# Mutating a nanobody against a helix-turn-helix protein

A largely helical site that mixes hydrophobic and charged side chains poses a chemical problem: a binder must cover the greasy surface without stranding polar groups away from water. The target here was a helix-turn-helix domain-containing protein from Paenibacillaceae. Every structure and binding outcome below was computed, not measured.

Target: MTKKLGQDFVEFMEEANQIPEVKEYLTSFSVVIGDLVMARRLQLGWTQKQLAERADTTQARISQIEAAHEGVKMGTINKVFKALGLSNINPEYREDAAGKQFIGI

Starting nanobody: EVQLVESGGGLVQPGRSLTLSCAASGSPISKNYMGWYRQAPGKQRELVAAIAPFFTTYADSVKGRFTISRDNAKNSIYLQMNSLRPEDTALYYCARLLRTAPNLAYWGQGTQVTVSS

Numbering is sequential along each chain, not an antibody scheme. Residues are the nanobody's unless marked as the target's, and "the parent" is the best design so far.

1. F54W enlarged an aromatic residue in CDR2. Its original contacts were unknown, since the starting nanobody could not be placed reliably on the target. Predicted affinity hardly changed, placement stayed uncertain, and the parent was kept.

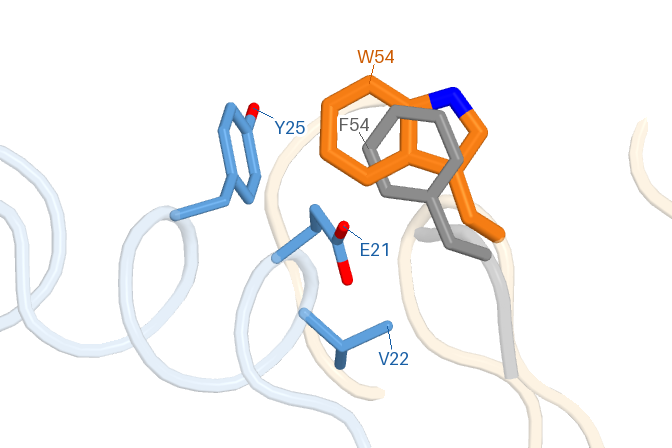
F54W near target E21, V22 and Y25, with the old side chain gray, the new one orange and target residues blue. In every panel, a dashed line is a polar contact in that particular model; the description keeps to bonds found in a majority of the models.

2. F55L replaced the neighboring ring, also without known contacts, with a branched aliphatic chain. It was predicted to be neutral and was dropped. No dependable binding mode emerged.

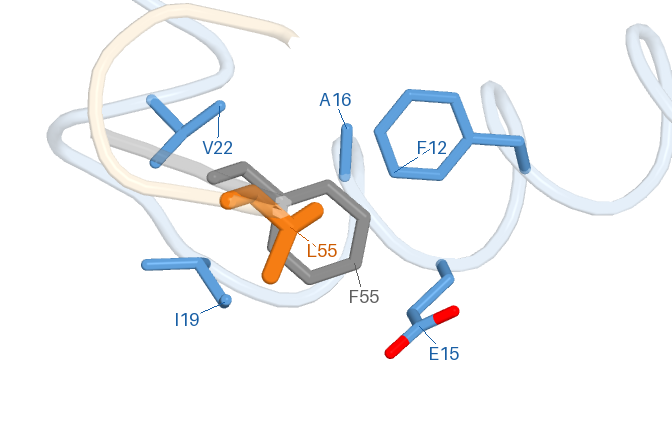
F55L near target F12, E15, A16, I19 and V22.

3. F55M put a flexible thioether at the same position. Predicted binding stayed level and the parent remained. With the docking still unresolved, there were no contacts to interpret.

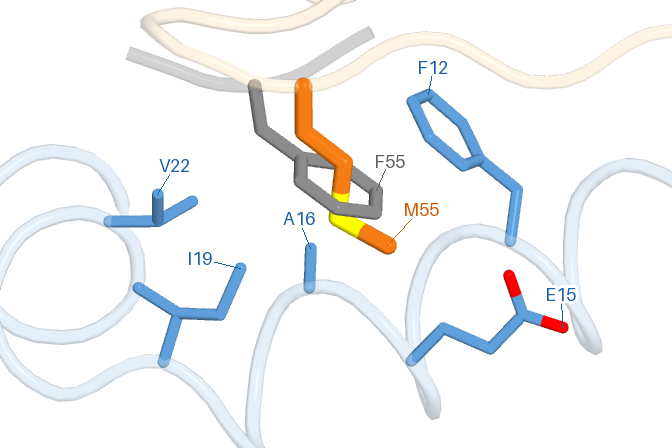
F55M near target F12, E15, A16, I19 and V22.

4. P28S+T57N+T100L changed one residue in each CDR of the still unplaced nanobody. The variant was predicted to improve binding and became the parent. In the now defined complex, S28 grazed target A67, N57 lay against target F12 and hydrogen-bonded to target E15, and L100 covered target V32 and L36. Both hydrophobic burial and the hydrogen bond could have helped, but no mutation was isolated.

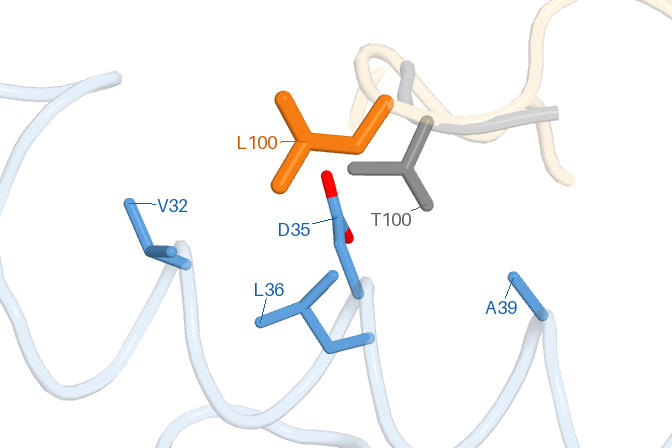
T100L near target V32, D35, L36 and A39.

5. L97W enlarged a CDR3 residue resting on target F9. It was predicted to be tolerated, without gain, and was not kept. W97 met the same ring, while Y33 and P102 gained contacts with target F12 and F9, respectively. E1 lost its bonds to target R41 and Q48, perhaps offsetting that packing.

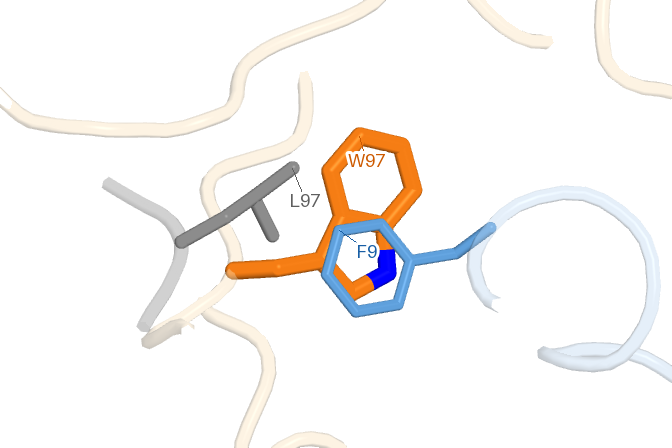
L97W beside target F9.

6. N57I+L97F removed the amide contacting target F12 and E15 and changed the leucine on target F9. Predicted affinity decreased, and the pair was discarded. The complex could no longer be modelled reliably. Since position 97 had accepted tryptophan, isoleucine's inability to make N57's hydrogen bond was a plausible, unproven cause.

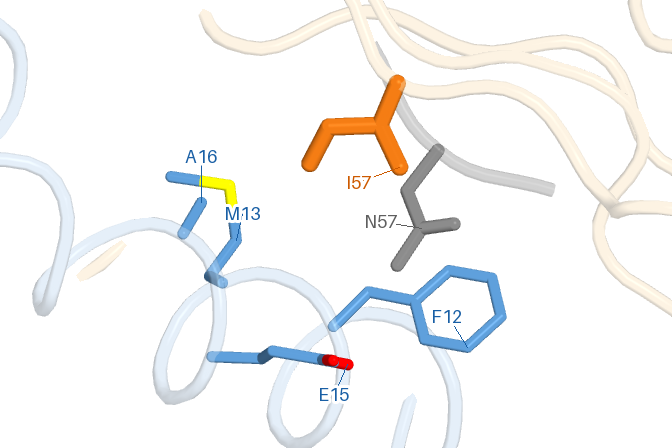
N57I near target F12, M13, E15 and A16.

7. F54G+N57T removed a ring that brushed target V22 and reverted the asparagine on target F12 and E15. This was predicted to destabilize the complex, so the parent stayed. Placement again became uncertain. Both variants that lost N57 had suffered, suggesting it mattered, although glycine could also have loosened CDR2.

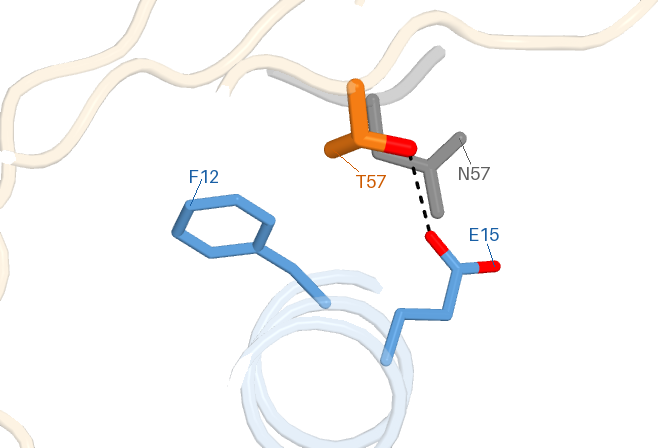
N57T near target F12 and E15.

8. Y58M+L97W altered a residue at the edge of target F12 and the leucine on target F9. Predicted affinity held steady, and neither was kept. M58 had no consistent partner, while W97 stayed on target F9. K31 gained a salt bridge to target D35, but other contacts disappeared, suggesting an even trade.

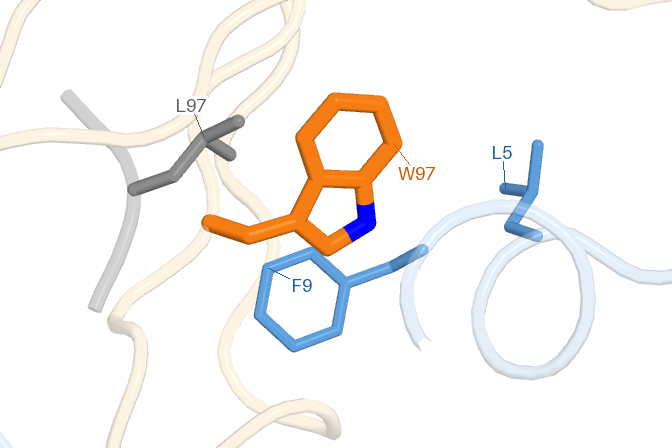
L97W near target L5 and F9.

9. K31R+R96Y+A101V spanned two loops. K31 had contacted target Y25 and A68, and A101 had skimmed target A39. R96 had formed a salt bridge to target D35 and contacted target M38 and E66. The set was predicted to be tolerated but no better, and was dropped. The nanobody shifted: R31 took over the bonds to target D35 and E66, Y96 scarcely reached target M38, and V101 settled on target A39. One arginine apparently compensated for the other.

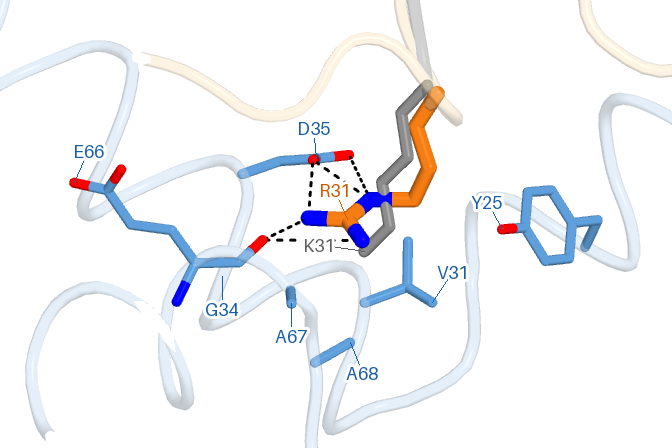
K31R near target Y25, V31, D35, E66 and A68, with the old binder superposed on the new pose.

10. S28W+Y58L changed residues in light contact with target A67 and F12, respectively. Predicted binding was essentially unchanged, leaving the parent in place. W28 still only grazed target A67, and L58 found no lasting contact, so both positions appeared peripheral.

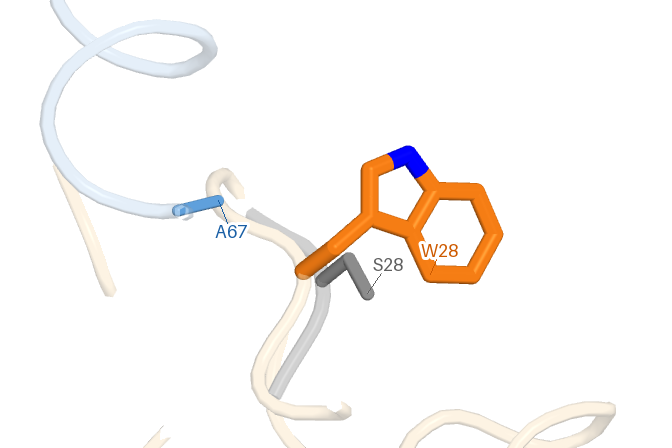
S28W beside target A67.

11. Y33L shrank a CDR1 residue lying against target F9, M13 and L26. It was predicted to be advantageous and was carried forward. L33 retained target F9 and M13 and added packing and a backbone hydrogen bond with target Y25. The K31 backbone also bonded to target Y25, and N32 to the backbone of target E66. The smaller hydrophobe may have let CDR1 sit closer.

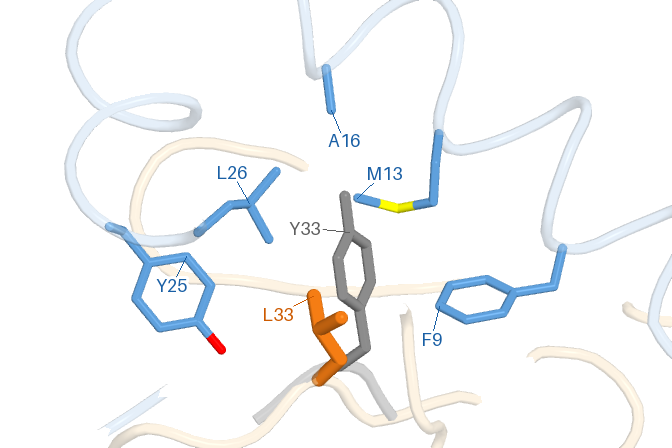
Y33L near target F9, M13, Y25 and L26.

12. S28P+L100R restored proline beside target A67 and replaced the leucine on target L36. The pair was predicted to impair binding and was rejected. P28 pressed against target A67, while R100 lay along target V32, D35 and L36 and bonded to the backbone of target L26. However, R99 lost hydrogen bonds to target L26 and D35. Competition between the arginines or a stiffer CDR1 could have been responsible.

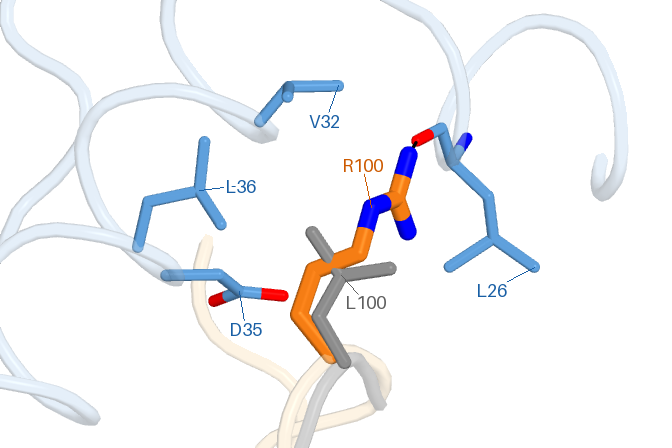
L100R near target L26, V32, D35 and L36.

13. N32L removed an amide hydrogen-bonded to the backbone of target E66. Predicted affinity stayed about the same, and the parent was retained. L32 rested on target A67, perhaps just repaying the lost bond.

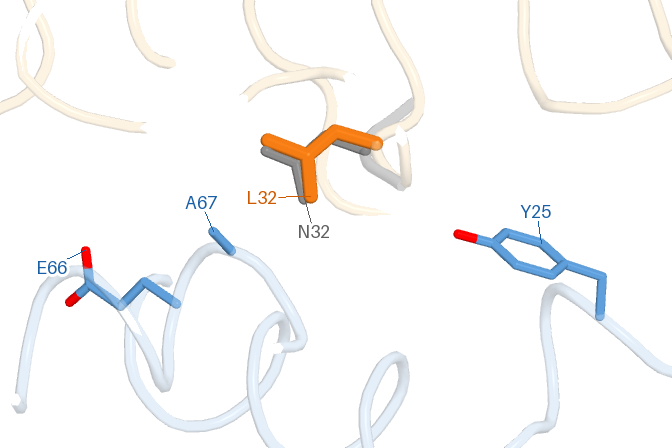
N32L near target Y25, E66 and A67.

14. L100R+A105P changed the leucine on target L36 and an alanine that brushed target L42. Together they were predicted to stabilize the complex, giving a new parent. R100 lay along target D35 and L36, P105 reached target L5, and A101 and P102 gained packing. Proline may have shaped CDR3 favorably. R100 had now appeared in both a loss and a gain, so its own contribution remained unclear.

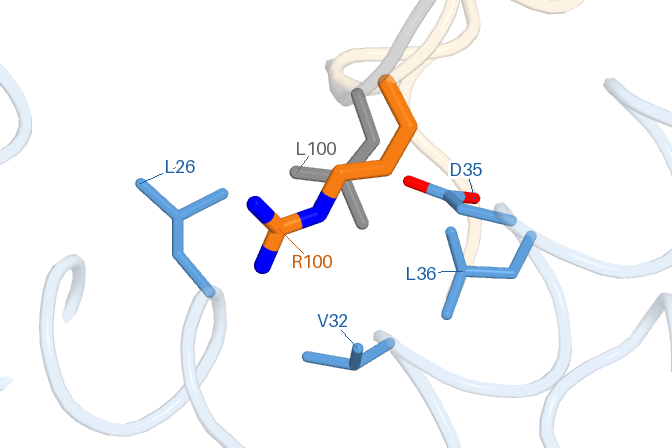
L100R near target L26, V32, D35 and L36.

15. N32L was tried in this parent, where N32 only skimmed target Y25, E66 and A67. Predicted affinity increased, and the mutation was kept. L32 again met target A67, and L104 gained contact with target L42. The likely difference from variant 13 was that N32 no longer had a hydrogen bond to sacrifice.

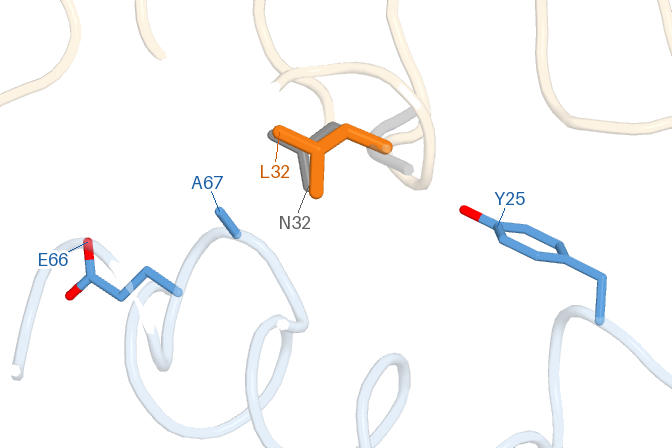
N32L near target Y25, E66 and A67.

16. S27T added a methyl group to a serine lightly touching target S63 and A67. It was predicted to be damaging and was discarded. T27 made the same faint contacts, which did not explain the result. E1 lost its bonds to target R41 and Q48, and L104 left target L42, hinting at an indirect effect.

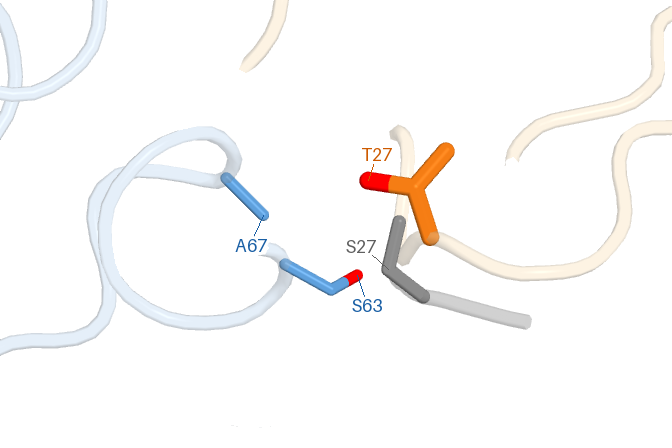
S27T near target S63 and A67.

The best design was variant 15, carrying P28S+N32L+Y33L+T57N+T100R+A105P, and it was predicted to bind far better than the start.

Final nanobody: EVQLVESGGGLVQPGRSLTLSCAASGSSISKLLMGWYRQAPGKQRELVAAIAPFFTNYADSVKGRFTISRDNAKNSIYLQMNSLRPEDTALYYCARLLRRAPNLPYWGQGTQVTVSS

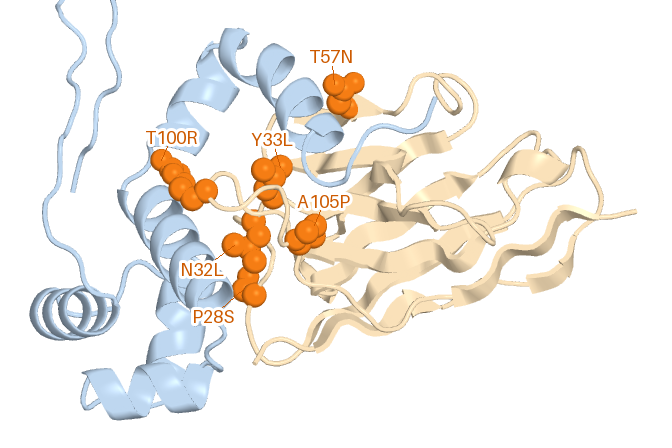
The final complex, with the target pale blue, the nanobody pale orange and side chains that differ from the start as orange spheres.

The predictions favored broad hydrophobic coverage. L33 and L97 covered target F9, L47 and N57 met target F12, and F55 spanned target M13, A16, I19 and V22. In CDR3, L98 contacted target M38 and A39, and P105 met target L5. Polar anchors accompanied this packing: salt bridges from E1 to target R41 and from K31 to target E70, and backbone hydrogen bonds from R99 and R100 to target D35.

The preferred side chains were leucine at 33, leucine at 32 once the hydrogen bond there was gone, probably asparagine at 57, and arginine at 100 together with proline at 105. Extra aromatic bulk at 28, 54 or 97 brought no predicted gain. The predictions argued against threonine at 27 and, less certainly because those mutations came in pairs, against replacing N57 or placing proline at 28 or glycine at 54.